The target is RelB, the antitoxin of a toxin-antitoxin addiction module from the Parcubacteria group, and the sequence used here may be just one domain of it.

Target sequence: MAQPQTGVEIKYHPLVFRVDIPKLDKAVRERIKISIEKKLAIAPLLYGIPLRNELRPLRKVRIGDYRILFLLEDMEVFIIAIGNRKEIYKLTKKRIQVYTIW

The binder is an antibody Fv, numbered sequentially along each chain rather than by an antibody scheme.

Starting design: VH: DVQLQQSGAELVRPGASVKLSCKASGYTDPHVIVHWVKQTPVHGLEWIGAIYLRYGGAAYSQKFKGKATKTADKSSSTAYMELRSLTSEDSAVYYCTINFRDSLLLDYWGQGTLVTVSS VL: DIVMTQSPKSMSMSVGERVTLSCKASENIYDGLSWYQQKPEQSPKLLIYGASSRDTGVPDRFTGSGSATDFTLTLSSVQAEDLADYYCGQDYDSRYTFGAGTKLELK

Computed backbone of the complex, before any changes:
Amino acid sequence: MAQPQTGVEIKYHPLVFRVDIPKLDKAVRERIKISIEKKLAIAPLLYGIPLRNELRPLRKVRIGDYRILFLLEDMEVFIIAIGNRKEIYKLTKKRIQVYTIW
Amino acid sequence: DVQLQQSGAELVRPGASVKLSCKASGYTDPHVIVHWVKQTPVHGLEWIGAIYLRYGGAAYSQKFKGKATKTADKSSSTAYMELRSLTSEDSAVYYCTINFRDSLLLDYWGQGTLVTVSS
Amino acid sequence: DIVMTQSPKSMSMSVGERVTLSCKASENIYDGLSWYQQKPEQSPKLLIYGASSRDTGVPDRFTGSGSATDFTLTLSSVQAEDLADYYCGQDYDSRYTFGAGTKLELK
């Protein structure tokens, strides 16, 4: 009997689907979906770039002008925000106040 | 069925402290955020702050920073809030309410705890 | 902090009248707005979430609308049991700030 595969679970902040995804055009949504499936679901530590300072312990993935900001804990990727690099960090700071560890 | 049980009413003197509790039960999701809300006739509902039961991270409204301190006992699924240096302005009903990390809904509320600060 | 401003502070209505309550956010909160009803001696009860979605068991006469900064709760025909305080609250960040409330009274 094959071992159960322990995989990376992908979870989303509710505002990702309510706010972030609807703002994206169709082509960008597909690129982001592929990046989640091919990078974050497979090797989030490898592809996720650590953030510094008040955004610790978050990580990011770059997709052109867009970013996926996420938290990795216990083989779970919790995607906090998806958006354009110009606004994503401010948006994420508003969302994570309870999640930051200080 | 999710339930939030709050500690009983408090009658306290000015300058004292009080510690309120909120025990959450009836759920399996470990990602529970507990919020505290003050209610007075003058101001209505005021968000005080929140604590993440799993990790203990807390956030506070600017107005209540320094007045309120939040702690949690994740083994008993209980959130605590201590109110310091009480004045008559702190007399209120205090509610706890929760959301789960993957839902933003505040659809479960405790019964409220009346705090009366009497000079 | 995101500030939620409700108006009016109170209103008196007759059964069957249409009522509109206003809630304004100090910044764009998209659809991150909930409405709560609190009857005397009771805890708040969620009515509307996501600006316009009714919670389970909420009558059709309650309609939420709006986005970005301006939101409205409409009761199409006020009933006697709708006597309550009504609060809006935002969930756009993890800080659930509330408006000061609107008291609905029946004549």

The site on the target spans a helical patch around Leu15, Arg18 and Val19, strands bearing Glu73, Glu76 and Phe78, and a stretch from Lys94 toward the C-terminus. All structures and outcomes here come from a structure prediction model, and real binding may differ. Each mutant is built on the incumbent, the best design so far, and compared with it.

What happens if light Gly50, which only grazes the target's Arg18 from CDR-L2, changes to Gln? The mutant ranks better and becomes the incumbent. Gln50 lies against Arg18, probably filling space that glycine leaves empty with a side chain polar enough to suit a charged neighbor.

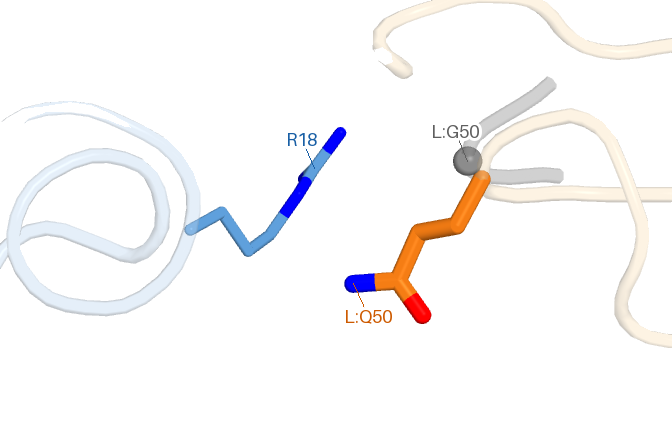
Light Gly50 to Gln beside Arg18, with the old side chain in gray, the new one in orange and target residues in blue. Dashes in these pictures mark polar contacts in a single prediction; the text counts only contacts that most of the models share.

How does CDR-L3 take light Asp91 to Phe together with light Tyr92 to Phe? Asp91 forms a salt bridge with the target's Arg18, and Tyr92 rests on its Val19. The pair is predicted to be severely damaging, and the model cannot place the antibody reliably. Removing Arg18's acidic partner is a plausible cause, but this mutant cannot separate that from the loss of the tyrosine hydroxyl.

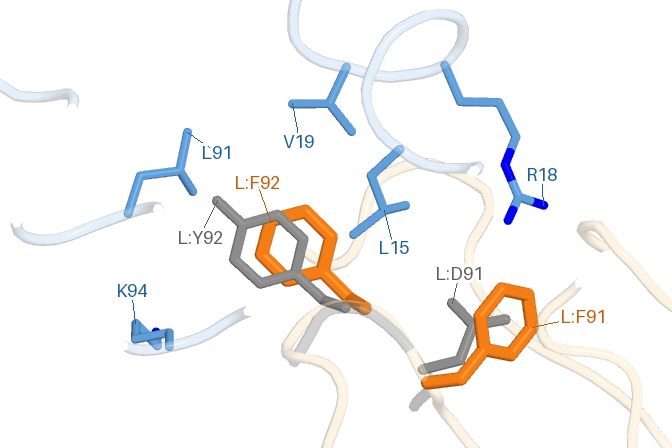
Light Asp91 to Phe and Tyr92 to Phe, with the target's Leu15, Arg18, Val19 and Lys94.

What about light Tyr92 to Arg alone, replacing the ring that rests on the target's Val19? This ranks far worse, again without a trustworthy pose. A flexible cation may be a poor substitute on a hydrophobic patch, especially with the target's Arg18 and Lys94 nearby.

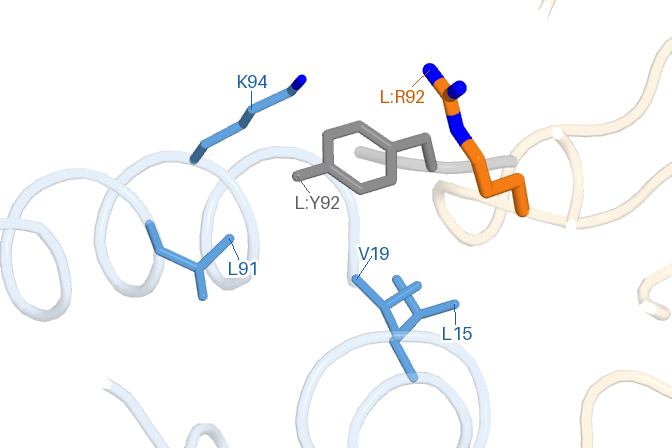
Light Tyr92 to Arg, with the target's Leu15, Val19, Leu91 and Lys94.

Where do heavy Ala58 to Val and light Tyr30 to Met lead? Ala58 skims the target's Gln97 and Val98, while Tyr30, in CDR-L1, lies across its Val19 and Lys23. The mutant ranks worse. Val58 stays as peripheral as alanine, and Met30 holds Val19 but lets go of Lys23. That lost contact may be the cost, though neither mutation is tested alone.

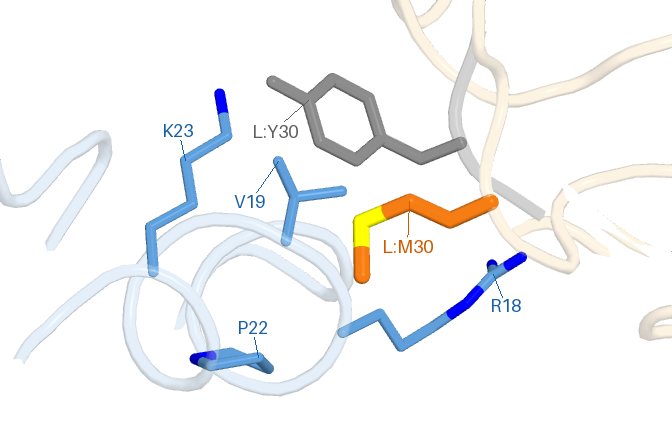
Light Tyr30 to Met, with the target's Arg18, Val19, Pro22 and Lys23.

Suppose heavy Tyr52 goes to Asn, heavy Arg54 to Lys and light Gln50 back to Gly: what follows? On the target, Tyr52 covers Val98 and Tyr99, Arg54 pairs with Glu73, and Gln50 leans on Arg18. Together the mutations are predicted to be damaging.

The antibody shifts. Asn52 hydrogen-bonds to the target backbone at Thr100 and Ile101, Lys54 keeps the salt bridge, and heavy His31 and Arg101 also engage Glu73. But Gly50 leaves Arg18, heavy Leu104 leaves the target's Leu15, and light Tyr30 leaves its Lys23. The new polar bonds apparently fail to repay the lost packing, and undoing the earlier gain at light 50 probably contributes.

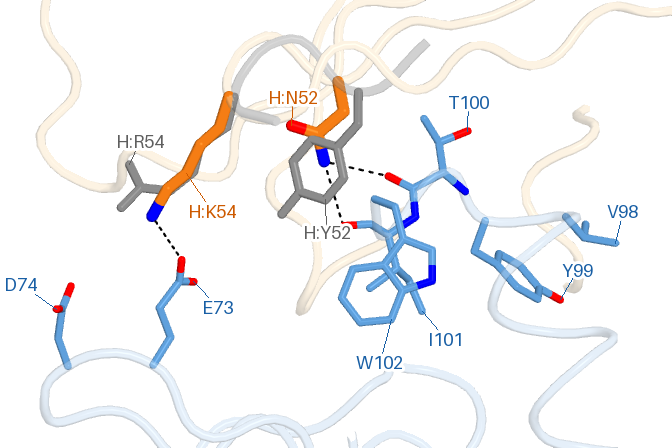
Heavy Tyr52 to Asn and Arg54 to Lys, with the target's Glu73, Asp74 and Val98 through Trp102.

What does light Tyr30 to Trp do, putting a larger ring over the target's Val19 and Lys23? It ranks worse. Trp30 touches both residues just as tyrosine does, so the contacts do not explain the drop. The site may simply fit tyrosine's size and shape more closely.

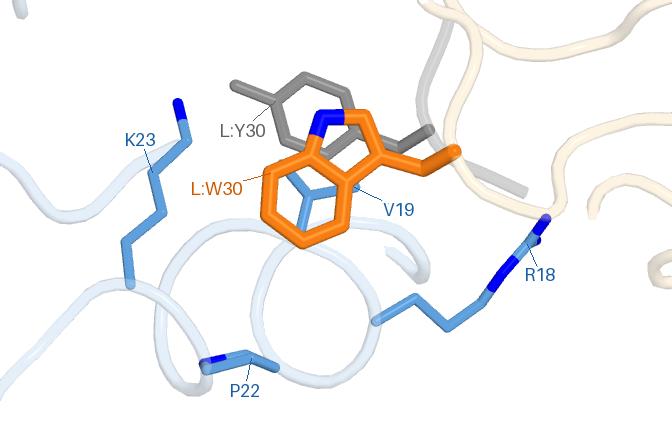
Light Tyr30 to Trp, with the target's Arg18, Val19, Pro22 and Lys23.

How do heavy Tyr52 to His and heavy Leu104 to Ile fare together? Tyr52 covers the target's Val98 and Tyr99, and Leu104, in CDR-H3, sits on its Pro14 and Leu15. The combination is predicted to be advantageous, and both mutations pass into the new incumbent.

Each new side chain keeps its predecessor's partners. Elsewhere, light Ser94 gains a backbone-to-backbone hydrogen bond with the target's Lys94, while the salt bridges from heavy Arg54 to Glu73 and light Asp91 to Arg18 lapse. Light Tyr92 leaves the target's Val19 and now rests on its Leu15. A small reseating may account for the gain, which cannot be assigned to either mutation.

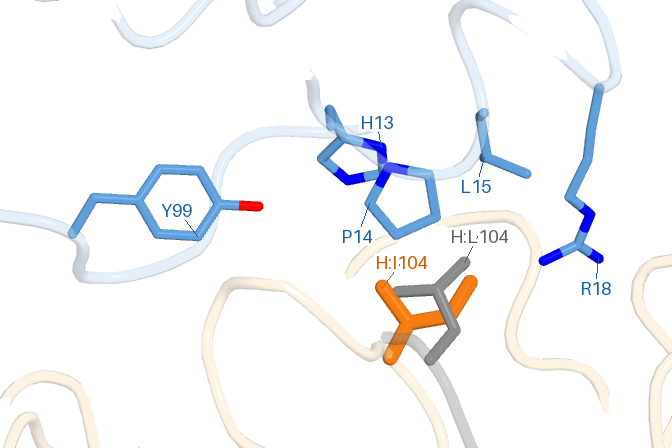
Heavy Leu104 to Ile, with the target's His13, Pro14, Leu15, Arg18 and Tyr99.

What comes of heavy Ile33 to Leu, light Asp31 to Tyr and light Tyr92 to Asn? On the target, Ile33 spans Gln97, Val98 and Tyr99, Asp31 makes a salt bridge with Arg18, and Tyr92 meets Leu15. This mutant ranks below the incumbent.

Leu33 retains only Tyr99, Tyr31 hardly reaches Arg18, and Asn92 hydrogen-bonds to that arginine. Light Glu27 also loses its salt bridge to the target's Lys94, and light Gln50 slips off Arg18. Some contacts form elsewhere, but the lost charge pairs and packing probably outweigh them.

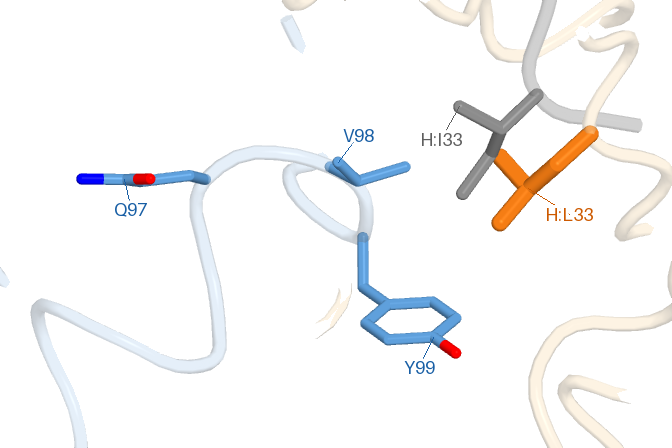
Heavy Ile33 to Leu, with the target's Gln97, Val98 and Tyr99.

How does CDR-H2 respond to heavy Ile51 to Ser, His52 to Asp and Ala59 to Phe? His52 lies on the target's Val98 and Tyr99, and the other two only brush Val98. The predicted damage is large. Ser51 makes no lasting contact, Asp52 scarcely meets Val98, and light Ser94 loses its bonds to the target's Lys94 backbone.

Phe59 does reach the target's Gln97, and heavy Arg54 and Arg101 find its Asp74 and Glu73, respectively. Still, a small acid seems ill suited to the hydrophobic surface at heavy 52, although all three mutations may contribute.

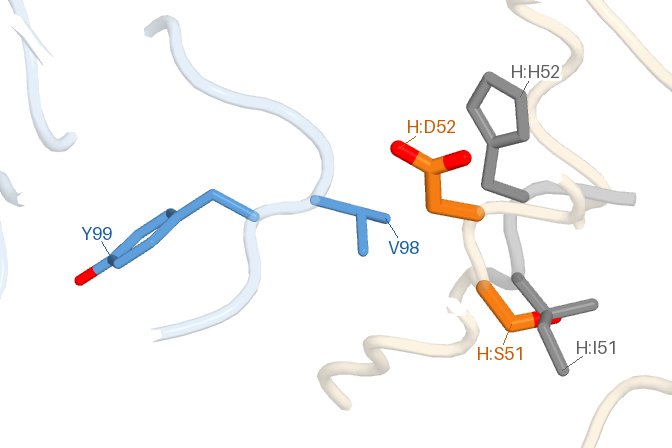
Heavy Ile51 to Ser and His52 to Asp, with the target's Val98 and Tyr99.

What if heavy His31, at the fringe of the target's Glu73, becomes Tyr, while light Tyr30, on the target's Val19, becomes Arg? The mutant ranks far worse, and its placement is uncertain. Arg30 would bring positive charge close to the target's Lys23, a possible source of repulsion, but the heavy mutation cannot be excluded as a cause.

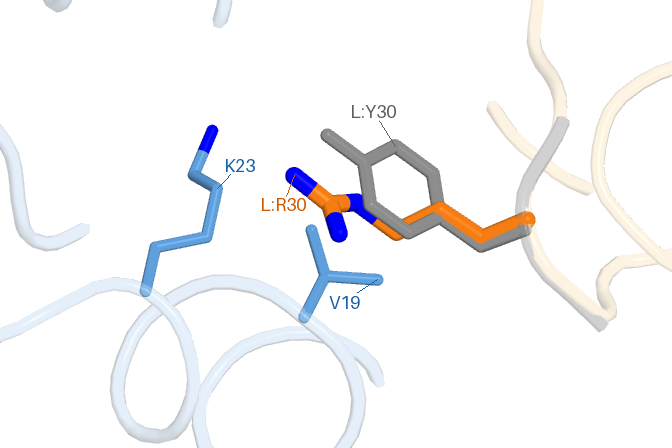
Light Tyr30 to Arg, laid onto the earlier design's pose, with the target's Val19 and Lys23.

How much does light Tyr92 to Phe matter by itself, removing only the hydroxyl from the ring on the target's Leu15? It is predicted to be severely damaging, leaving no dependable pose. The contacts offer no explanation, since they show this tyrosine packing rather than hydrogen-bonding. Its hydroxyl may support the loop or suit a partly polar setting. The earlier double mutant's drop therefore need not have come from losing light Asp91.

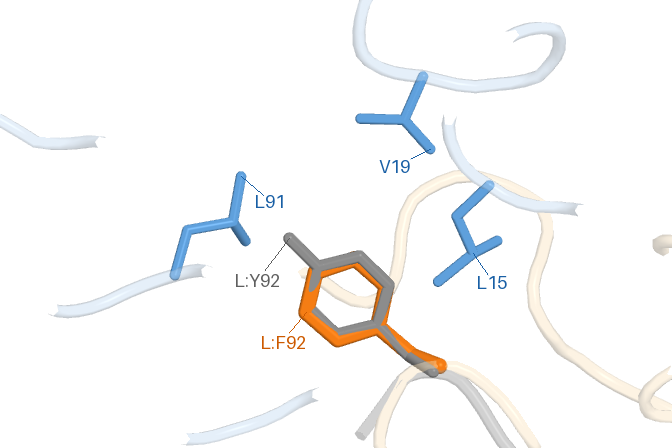
Light Tyr92 to Phe, with the target's Leu15, Val19 and Leu91.

What results from heavy Ile33 to Leu paired with heavy Ile51 to Asn? Ile33 spans the target's Gln97 through Tyr99, and Ile51 just reaches Val98. The pair ranks worse. Leu33 keeps Val98 and Tyr99 but misses Gln97, and Asn51 has no stable contact. Both mutants carrying Leu33 lose that Gln97 contact, which hints that isoleucine's branching fits better, though leucine never appears alone.

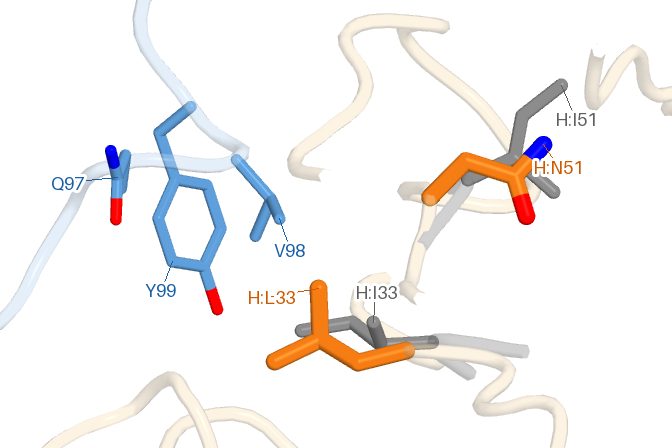
Heavy Ile33 to Leu and Ile51 to Asn, with the target's Gln97, Val98 and Tyr99.

And light Tyr30 to Pro, in place of the ring against the target's Val19? The ranking falls sharply, and no reliable pose emerges. Proline has little reach and constrains the backbone, so it may both uncover Val19 and distort CDR-L1.

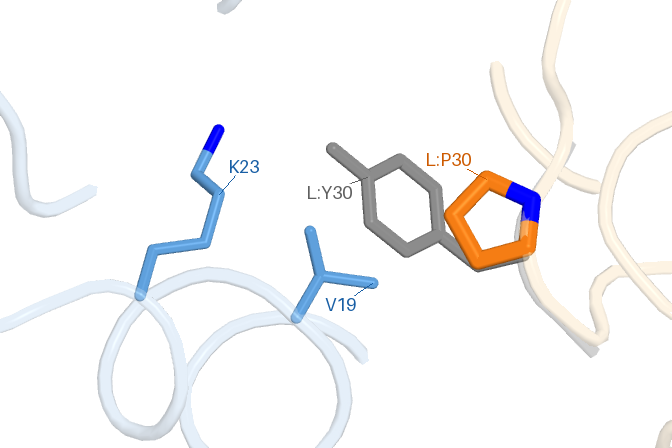
Light Tyr30 to Pro, laid onto the earlier design's pose, with the target's Val19 and Lys23.

What do heavy Tyr55 to Phe, Gly57 to Pro and Asn99 to Asp bring? On the target, Tyr55 hydrogen-bonds to Glu73 and touches Ile101, Gly57 grazes Val98, and Asn99 hydrogen-bonds to Gln97. This mutant ranks far worse, with no arrangement the model trusts. Phenylalanine cannot make the bond to Glu73, proline may strain CDR-H2, and aspartate adds a charge at the base of CDR-H3. Any of these could be responsible.

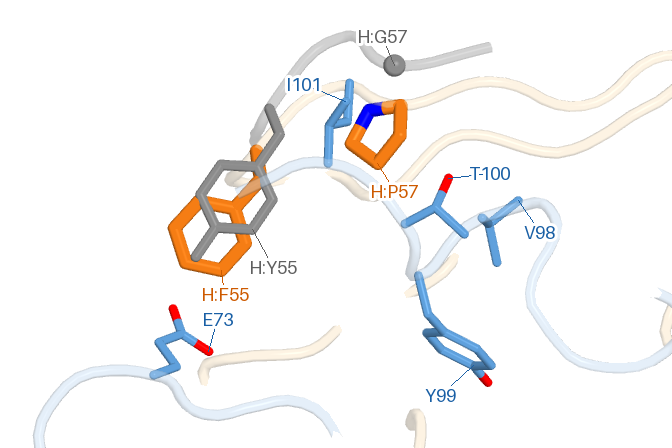
Heavy Tyr55 to Phe and Gly57 to Pro, with the target's Glu73 and Val98 through Ile101.

Where do heavy Tyr55 to Arg, Asp102 to Ser and Ser103 to Asn take the design? Tyr55 bonds to the target's Glu73 and touches its Ile101. Asp102 brushes the target's Lys11, Pro14 and Phe78, and Ser103 brushes Pro14. The mutant ranks better and takes over as incumbent.

Arg55 forms a salt bridge with Glu73 and lies against the target's Trp102, which heavy His52 now meets too. Ser102 and Asn103 only skim Pro14. Heavy Arg101 adds a bridge to Glu73, and light Asp91 regains the target's Arg18, although some packing on its Leu15, Val98 and Tyr99 goes. Adding a cation and removing an acid near the target's glutamates probably improves the charge match, but the credit belongs to the three mutations as a set.

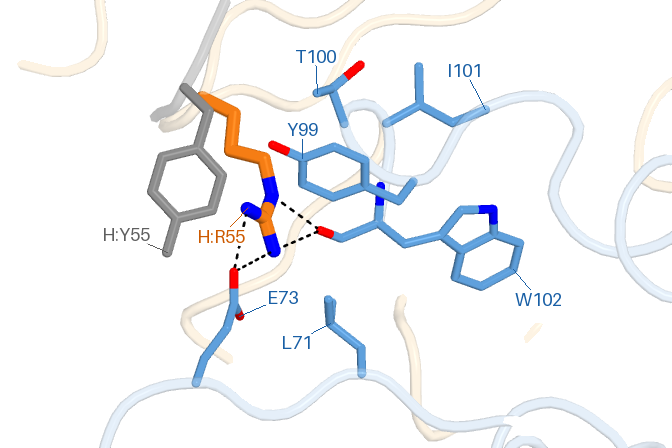
Heavy Tyr55 to Arg, with the target's Leu71, Glu73 and Tyr99 through Trp102.

This design is the best overall, ranking far above the start with a confidently predicted interface. It carries light Gln50 and heavy His52, Arg55, Ser102, Asn103 and Ile104.

Final design: VH: DVQLQQSGAELVRPGASVKLSCKASGYTDPHVIVHWVKQTPVHGLEWIGAIHLRRGGAAYSQKFKGKATKTADKSSSTAYMELRSLTSEDSAVYYCTINFRSNILLDYWGQGTLVTVSS VL: DIVMTQSPKSMSMSVGERVTLSCKASENIYDGLSWYQQKPEQSPKLLIYQASSRDTGVPDRFTGSGSATDFTLTLSSVQAEDLADYYCGQDYDSRYTFGAGTKLELK

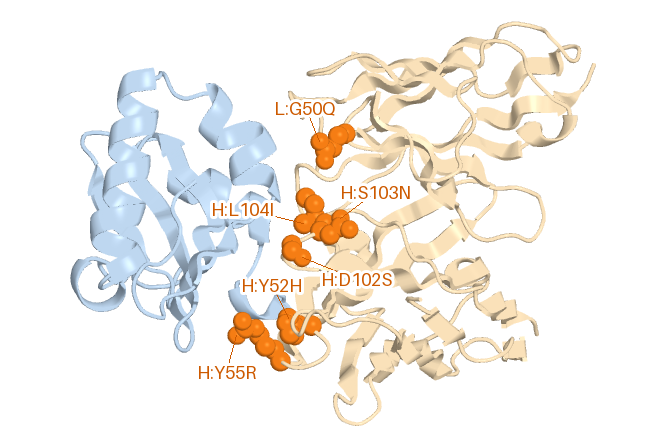
The final complex, with the target in pale blue, the binder in pale orange and side chains that differ from the start as orange spheres.

So what does this target want from a binder? The predictions favor opposite charges on its two sides. Heavy Arg55 and Arg101 serve the acidic strands at Glu73 and Glu76, while light Asp31 and Asp91 meet the target's Arg18 and light Glu27 meets its Lys94. Light Gln50 packs beside Arg18 and is the only gain traced to a single mutation.

The predictions also favor closely fitted packing: heavy Ile104 on the target's His13 through Leu15, a ring at heavy 52 against its C-terminal stretch, and tyrosines at light 30 and 92 around its Val19. Light Ser94 adds hydrogen bonds to the target's Lys94 backbone and Gln97.

They disfavor replacing either light tyrosine, even with another aromatic. With less certainty, because those mutations came in groups, they also disfavor small polar residues at heavy 52, leucine at heavy 33, and giving up the acids that face Arg18.